Nanobody variants against endoribonuclease YbeY

A phenylalanine on a strand of YbeY, an endoribonuclease from unclassified Nitrospirota, marked a site where two loops of the nanobody met. The structures and binding effects described here came from a prediction model, so they are plausible estimates rather than measurements.

Target sequence: MPVVLQNRQRVVALDRVWLRRTAEAVLSAARADDAELSLVLVSDRRMRALNRRYRKKDRATDVLAFPLTPSYTLPPRGGGKGEGTRPSSPPMLLGDVVISVPTARRQAAELGHGLREELRRLLVHAVLHLMGYDHERGPRDAALMARKEQAILKALGGRVRVGVQE

Starting nanobody, numbered sequentially along the chain: EVQLVESGGGLVQPGGSLRLSCAASGFTFSKYLMSWVRQAPGKGLEWIGRIHSDGHIDYNPSLESLVTISRDNSKNTLYLQMNSLRAEDTATYYCARHGSYRQRGSGGKPYWGQGTTVTVSS

Co-folded model of the target and the binder:
Amino acid sequence: MPVVLQNRQRVVALDRVWLRRTAEAVLSAARADDAELSLVLVSDRRMRALNRRYRKKDRATDVLAFPLTPSYTLPPRGGGKGEGTRPSSPPMLLGDVVISVPTARRQAAELGHGLREELRRLLVHAVLHLMGYDHERGPRDAALMARKEQAILKALGGRVRVGVQE
Amino acid sequence: EVQLVESGGGLVQPGGSLRLSCAASGFTFSKYLMSWVRQAPGKGLEWIGRIHSDGHIDYNPSLESLVTISRDNSKNTLYLQMNSLRAEDTATYYCARHGSYRQRGSGGKPYWGQGTTVTVSS
């Protein structure tokens, strides 16, 4: 099952079918069709607790990612460290994406687009982090991740605007 | 250096129970999300569940009635309790530390143990 979806918040109504299909489309556009993703939707309270615990910031954030696969498809850049030994069999367990839906809704409003568009953007960003992209390693890695994000979002937008669906 | 060492595997009869342990060292165990994952012979990886640093657990829904995950942060140890074992539970069982995505700086990378083998056979 490529997406294991768990909705742990009741603040914002969500279409679970749409969300699962969107996450699968993100995986496909990222060329991670043979991977499994755990997607968890939470409230700001749970997200604040997670962000404080894992990122040492006592505030909610929009998305956190918890990879299990150190280098799924990232091009070689020189030696990595602290990665350990990973079994090399599909399906590849990408890891977990946790999204605060109330924060995503507020960000969508601030950015002038709908919640669905914001969730799509957060999913693309988080999936790339699960795959080993890291915009904080330096300017070249940041540019690589940004190009990949833009390419995936364009591909998803093209699918959404296929003239028959809104 | 980061080390995860699983133990407690072995041969068990169908219907039996087994408790696996994962001893962690080289990092602050209490700050990390941990998972159990298994791989049956000739099969792909199957995620069993994850346990957060505060003790909250998310199970693979298909396995939730079969397993119990726990952690003891004072002993740097992760546990997997399995009951009513069947032949299809034969697998290598891995302890895994999740990484965390970083807004700034490194947040630690994922790390996997070597695994412990459980064989369920009469």

That phenylalanine, target Phe66, lay against binder Leu33 in CDR1 and His98 in CDR3. CDR3 also followed target Leu64 to Pro70, making backbone hydrogen bonds along the way. CDR2 faced target Arg8, Arg46 and Arg53, while the framework covered target Pro87 and Leu93. This design was the initial running best.

Trial 1, P110H+Y111K in CDR3, was inferior by the score. Binder Pro110 had rested against target Pro67 to Pro70, and binder Tyr111 against target Glu83 and Gly84. The variant could not be placed reliably, so the loss of that ring packing was only a possible explanation.

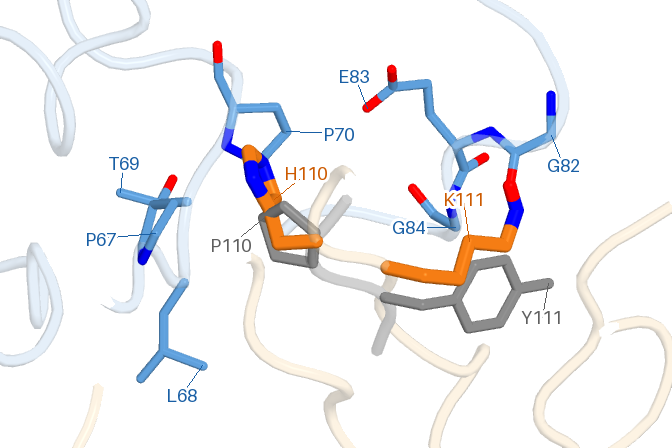
P110H+Y111K near target Pro67 to Pro70 and Gly82 to Gly84, with old side chains gray, new ones orange and target residues blue. In every panel, a dashed line is a polar contact in that particular model; the text goes by what most predictions agree on, which may be fewer bonds.

In trial 2, R97I+P110K in CDR3, computed binding went down. Binder Arg97 had only grazed target Leu68, whereas the proline was well packed. A flexible, charged lysine may have suited that largely nonpolar patch poorly, but no dependable pose emerged to show it.

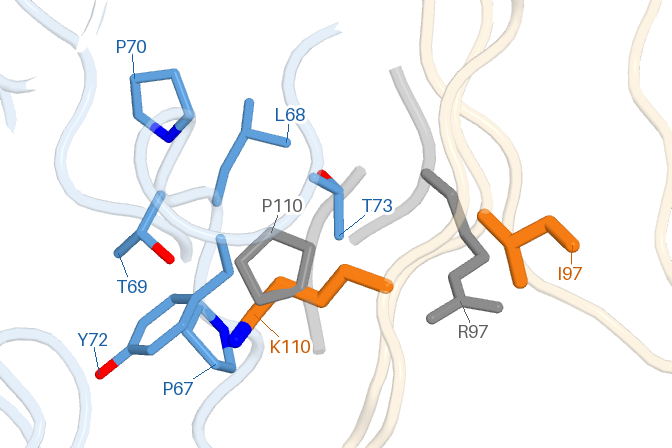
R97I+P110K near target Pro67 to Pro70, Tyr72 and Thr73.

Trial 3 brought S53N+Y101L and was inferior by the score. In CDR2, Ser53 had hydrogen-bonded to target Arg53 and Tyr54; in CDR3, Tyr101 had covered target Leu64, Ala65 and His129. With both contacts altered and the new placement uncertain, either change could have been responsible.

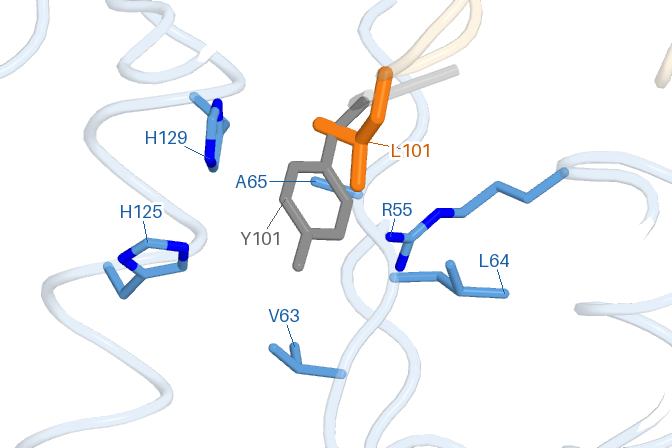
Y101L among target Arg55, Val63 to Ala65, His125 and His129.

With H98D+Q103G in CDR3, trial 4 saw computed binding go down. Binder His98 had bonded to the backbone of target Phe66 and packed against Phe66 and Leu68, while binder Gln103 had no regular partner. A carboxylate beside those hydrophobic groups was plausibly costly, though the pose was unresolved.

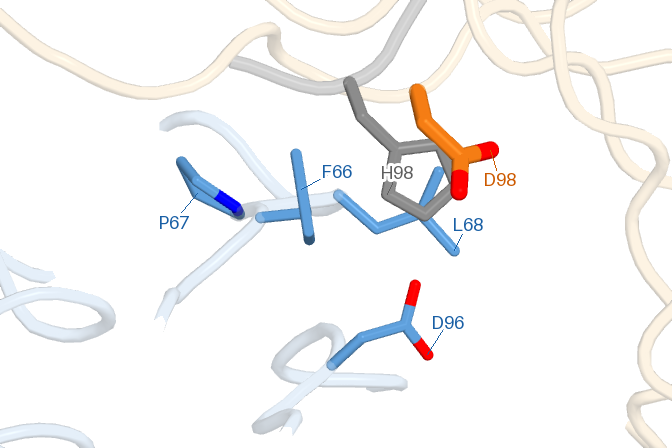
H98D beside target Phe66, Pro67, Leu68 and Asp96.

Trial 5, S30G+P110E, was inferior by the score. Ser30 in CDR1 had merely brushed target Arg53, and the second change again put a charge where the proline had packed. The model found no reliable arrangement, and the start remained the running best.

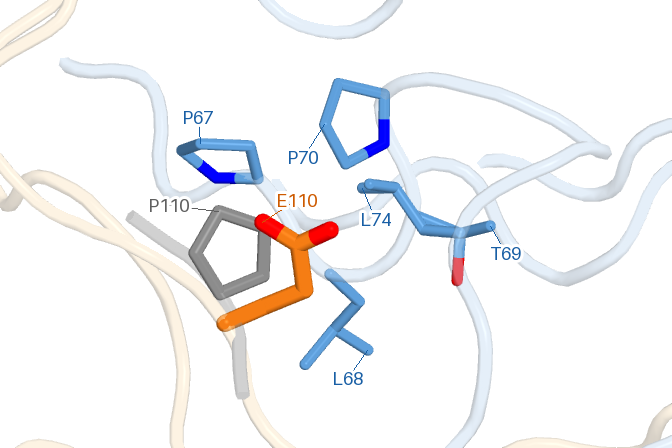
P110E beside target Pro67 to Pro70 and Leu74.

In trial 6, K31D+R102S, computed binding went up greatly. Lys31 in CDR1 had sat near target Lys56, and Arg102 in CDR3 against target Arg55, both pairing positive charges. Now the aspartate formed a salt bridge with Lys56 and the serine a hydrogen bond with Arg55. The pose shifted, and binder Val37 and Leu45 lost their framework contacts. Relief of repulsion probably outweighed that loss, although neither change was tested alone. Both were carried forward.

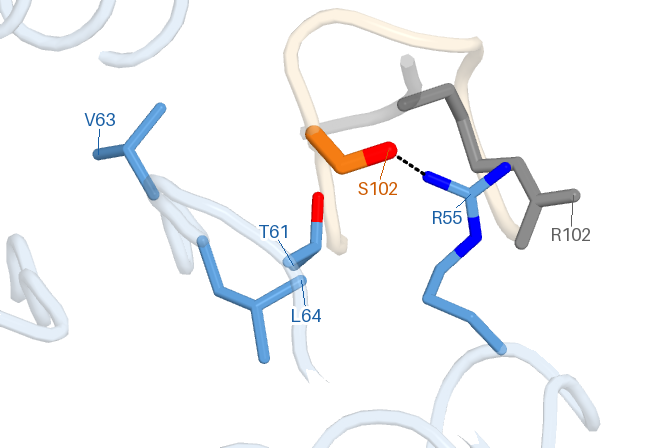
R102S near target Arg55, Thr61, Val63 and Leu64, with the old binder laid onto the new pose.

Trial 7, P110T alone, was inferior by the score to the new running best. Threonine hydrogen-bonded to the backbone of target Pro67 and still touched Leu68 and Pro70, but lost the packing against Pro67 and Thr69. Proline's shape and rigidity seemed worth more than the added bond.

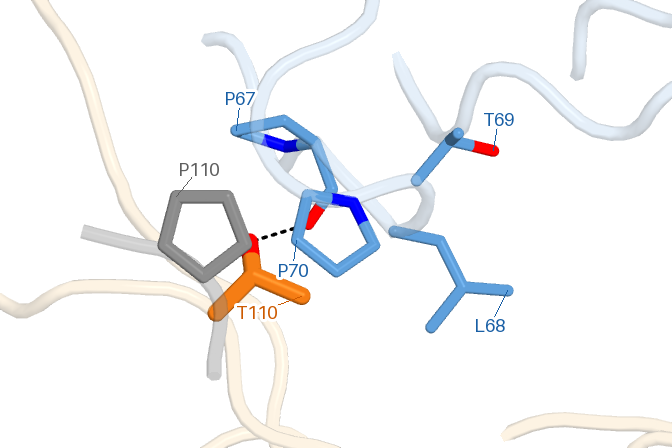
P110T against target Pro67, Leu68, Thr69 and Pro70.

Trial 8 combined L33K+S102R, and computed binding went down steeply. Binder Leu33 had packed against target Phe66, and binder Ser102 had bonded to target Arg55. No trustworthy pose resulted, but lysine in a hydrophobic contact and extra positive charge near a basic surface were both plausible causes.

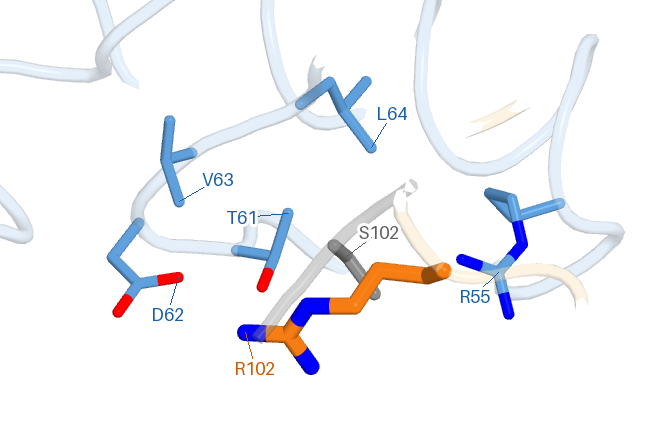
S102R near target Arg55 and Thr61 to Leu64, with the variant laid onto the earlier design's pose.

Trial 9, H56L in CDR2, was superior by the score. The histidine had by then only skimmed target Arg8, and leucine lightly touched both Arg8 and Arg46. Binder Val37 and Leu45 regained target Leu93, while binder His98 lost its packing against target Pro67. The faint local contacts did not really explain the gain. Leu56 joined the running best.

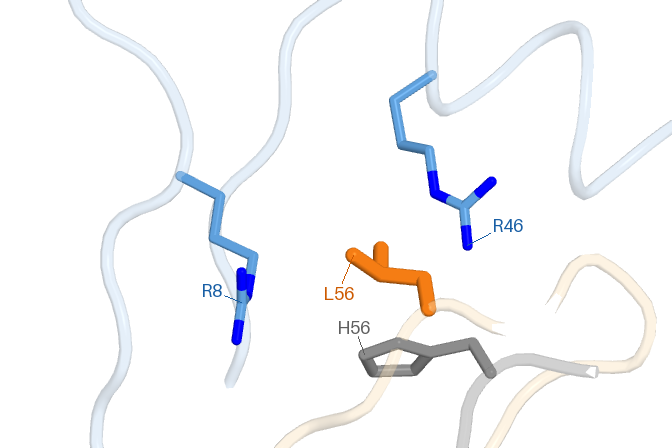
H56L near target Arg8 and Arg46.

For L33T+D54L in trial 10, computed binding went far down. The changes shortened the binder leucine lying against target Tyr54 and Phe66 and removed the CDR2 aspartate paired with target Arg46. Either loss could have mattered, and the variant had no well-defined placement.

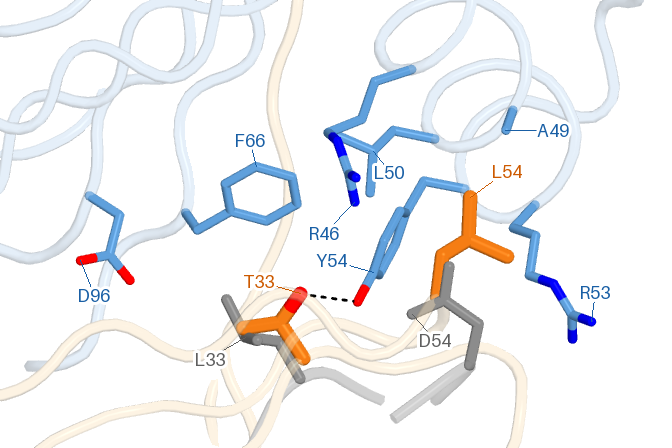
L33T+D54L with target residues including Arg46, Leu50, Tyr54 and Phe66.

Trial 11, S53P in CDR2, was inferior by the score. Proline packed against target Arg53 and Tyr54 but, having neither a hydroxyl nor a backbone NH, kept neither of serine's hydrogen bonds. The bridge from binder Asp31 to target Lys56 also disappeared. Packing alone apparently could not replace those polar contacts.

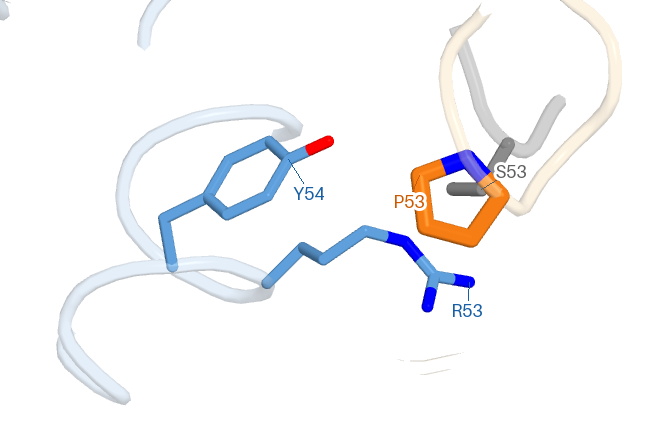
S53P beside target Arg53 and Tyr54.

Trial 12 repeated P110T, now with binder Leu56 present, and computed binding went down again. Threonine once more traded packing against target Pro67 and Thr69 for a bond to the Pro67 backbone, while touching Leu68 and Pro70. The preference for proline thus held in two backgrounds.

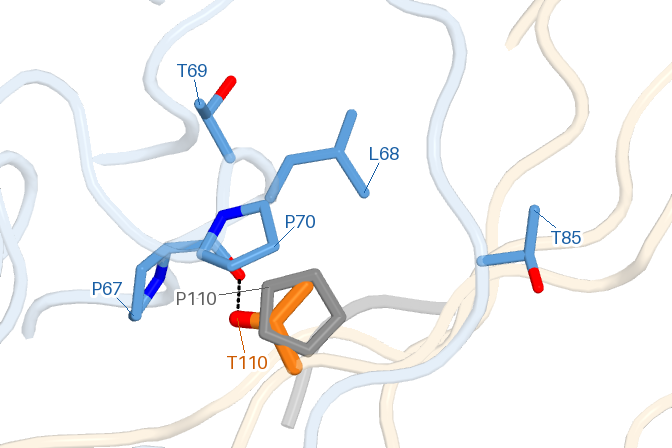
P110T with target Pro67 to Pro70 and Thr85.

Trial 13, Y59Q+G99S, was far inferior by the score. In CDR2, Gln59 gained a backbone hydrogen bond to target Gln6, where tyrosine had lacked a steady partner. In CDR3, Ser99 kept glycine's backbone bond with target Pro67. These contacts did not explain the drop; the loop may have needed glycine's conformational freedom, or the tyrosine may have supported the nanobody's fold.

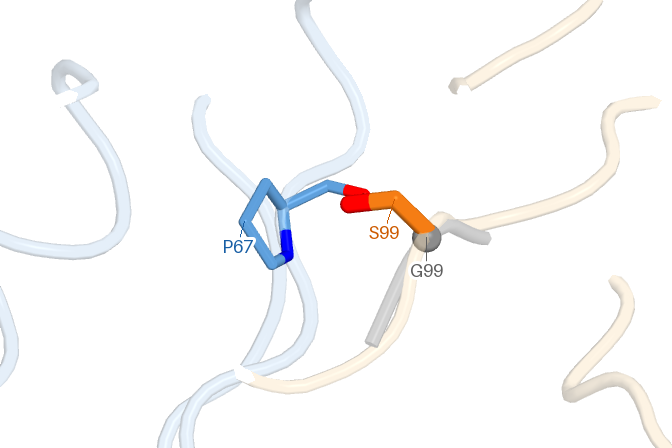
G99S beside target Pro67.

In trial 14, L33S+Q103G, computed binding went down. Serine scarcely reached target Tyr54 and Phe66, which leucine had covered, and glycine gave up a glancing contact with target Glu136. Binder His52 picked up packing against both aromatic residues, but binder Asp31 and Arg50 lost their links to target Lys56 and Ser38. The result was consistent with a need for hydrophobic bulk at position 33, without isolating it.

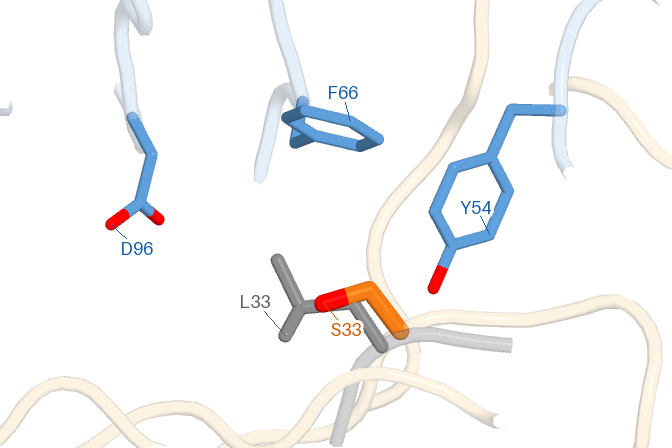
L33S near target Tyr54, Phe66 and Asp96.

Trial 15, Y101H+K109N in CDR3, was superior by the score. Histidine preserved tyrosine's packing against target Ala65, Pro67 and His129 and added a backbone bond with Ala65 that the running best had lacked. Asparagine rested against target Glu83, whereas lysine had made no lasting contact. Binder Leu45 and Tyr94 also engaged target Pro87, and Leu45 paired backbones with target Pro90. The interface seemed to seat more closely, through either change or both, and the pair was carried forward.

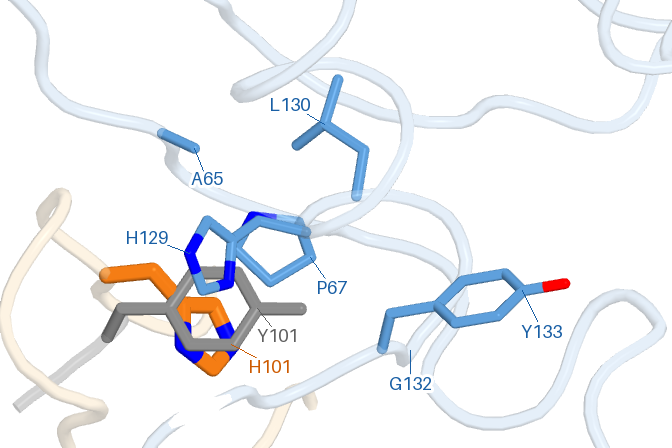
Y101H with target residues including Ala65, Pro67 and His129.

With I57L+S102R in trial 16, computed binding went down sharply. In CDR2, Leu57 made a backbone bond to target Arg8, which isoleucine had only brushed. Binder Arg102 exchanged serine's backbone bond to target His129 for packing against target Arg55 and a salt bridge with Glu136. Binder His101 lost its bond to target Ala65, suggesting that the new contacts came at the expense of backbone alignment.

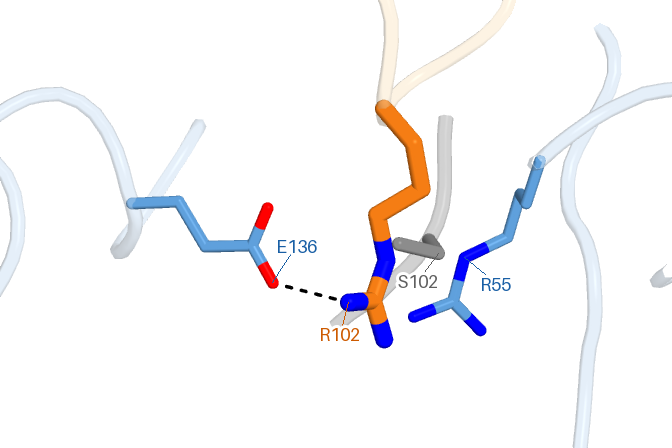
S102R near target Arg55 and Glu136, with the old binder laid onto the new pose.

Trial 17, H101Y+S102R, was about level by the score, and the running best stood. Tyrosine packed against target Leu64, Ala65 and His129 without histidine's backbone bond. Arginine lost serine's bond to His129 and lay against target Arg55, but its salt bridge with target Glu136 perhaps offset the repulsion. Arg102 was therefore tolerable in some surroundings.

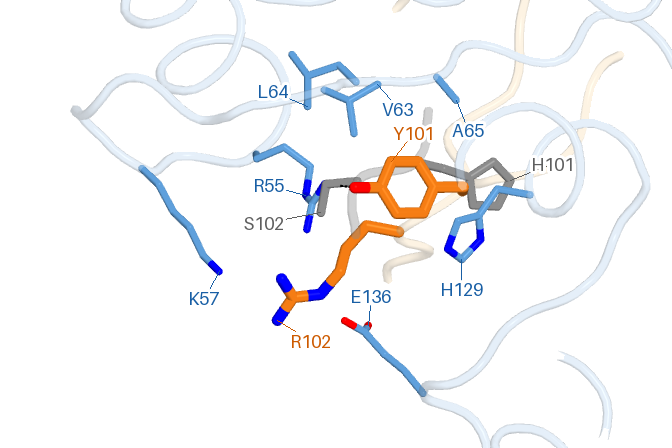
H101Y+S102R with target residues including Arg55, Leu64, Ala65, His129 and Glu136.

Trial 18, L56A+D58E in CDR2, was far inferior by the score. Leucine had come to pack against target Arg46, which alanine hardly reached. Glutamate kept aspartate's charge yet lost its salt bridge with target Arg8, suggesting that length mattered too. Several distant contacts also lapsed, including the bond between binder Leu45 and target Pro90.

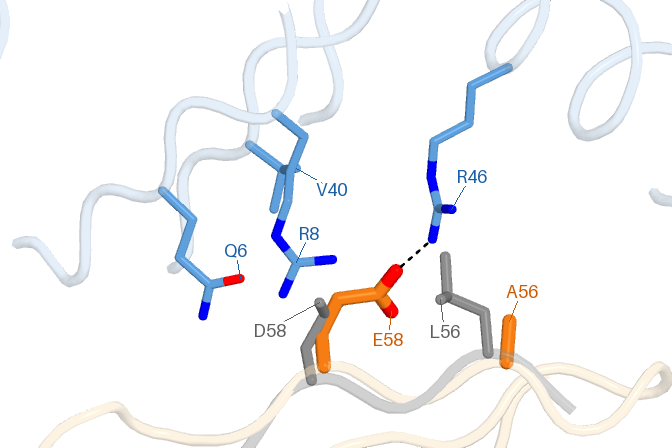
L56A+D58E near target Gln6, Arg8, Val40 and Arg46.

The best design overall was that of trial 15, carrying K31D+H56L+Y101H+R102S+K109N. It was far superior to the start by the score, and its interface was predicted with confidence.

Its sequence: EVQLVESGGGLVQPGGSLRLSCAASGFTFSDYLMSWVRQAPGKGLEWIGRIHSDGLIDYNPSLESLVTISRDNSKNTLYLQMNSLRAEDTATYYCARHGSHSQRGSGGNPYWGQGTTVTVSS

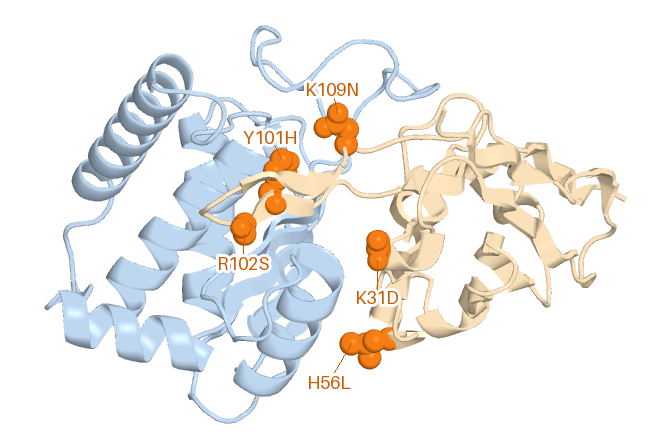
The whole final complex, with the target pale blue, the binder pale orange and side chains that differ from the start as orange spheres.

Against the basic face of YbeY, the predictions favored short acidic side chains: binder Asp31 for target Arg53 and Lys56, Asp54 for target Arg46, and Asp58 for target Arg8. Nearby they favored hydrophobic bulk at binder position 33, against target Tyr54 and Phe66, a hydrogen-bonding serine at 53 and leucine at 56. In CDR3 they favored His98, Gly99, an aromatic ring at 101 and Pro110 along target Ala65 to Pro70, with a small polar residue the safer choice at 102. Only positions 53, 56 and 110 were tested singly, so the other preferences rested on paired changes. Binder Arg50, paired with target Asp96, and the framework contacts around target Pro87 and Leu93 also carried the modelled interface but were never varied.

The predictions argued against uncompensated positive charge near target Arg55 and Lys56, charged or small polar residues in the hydrophobic contacts around target Phe66, and any of the tested replacements for binder Pro110. An added hydrogen bond or salt bridge did not reliably raise computed binding when it cost existing packing or backbone pairing.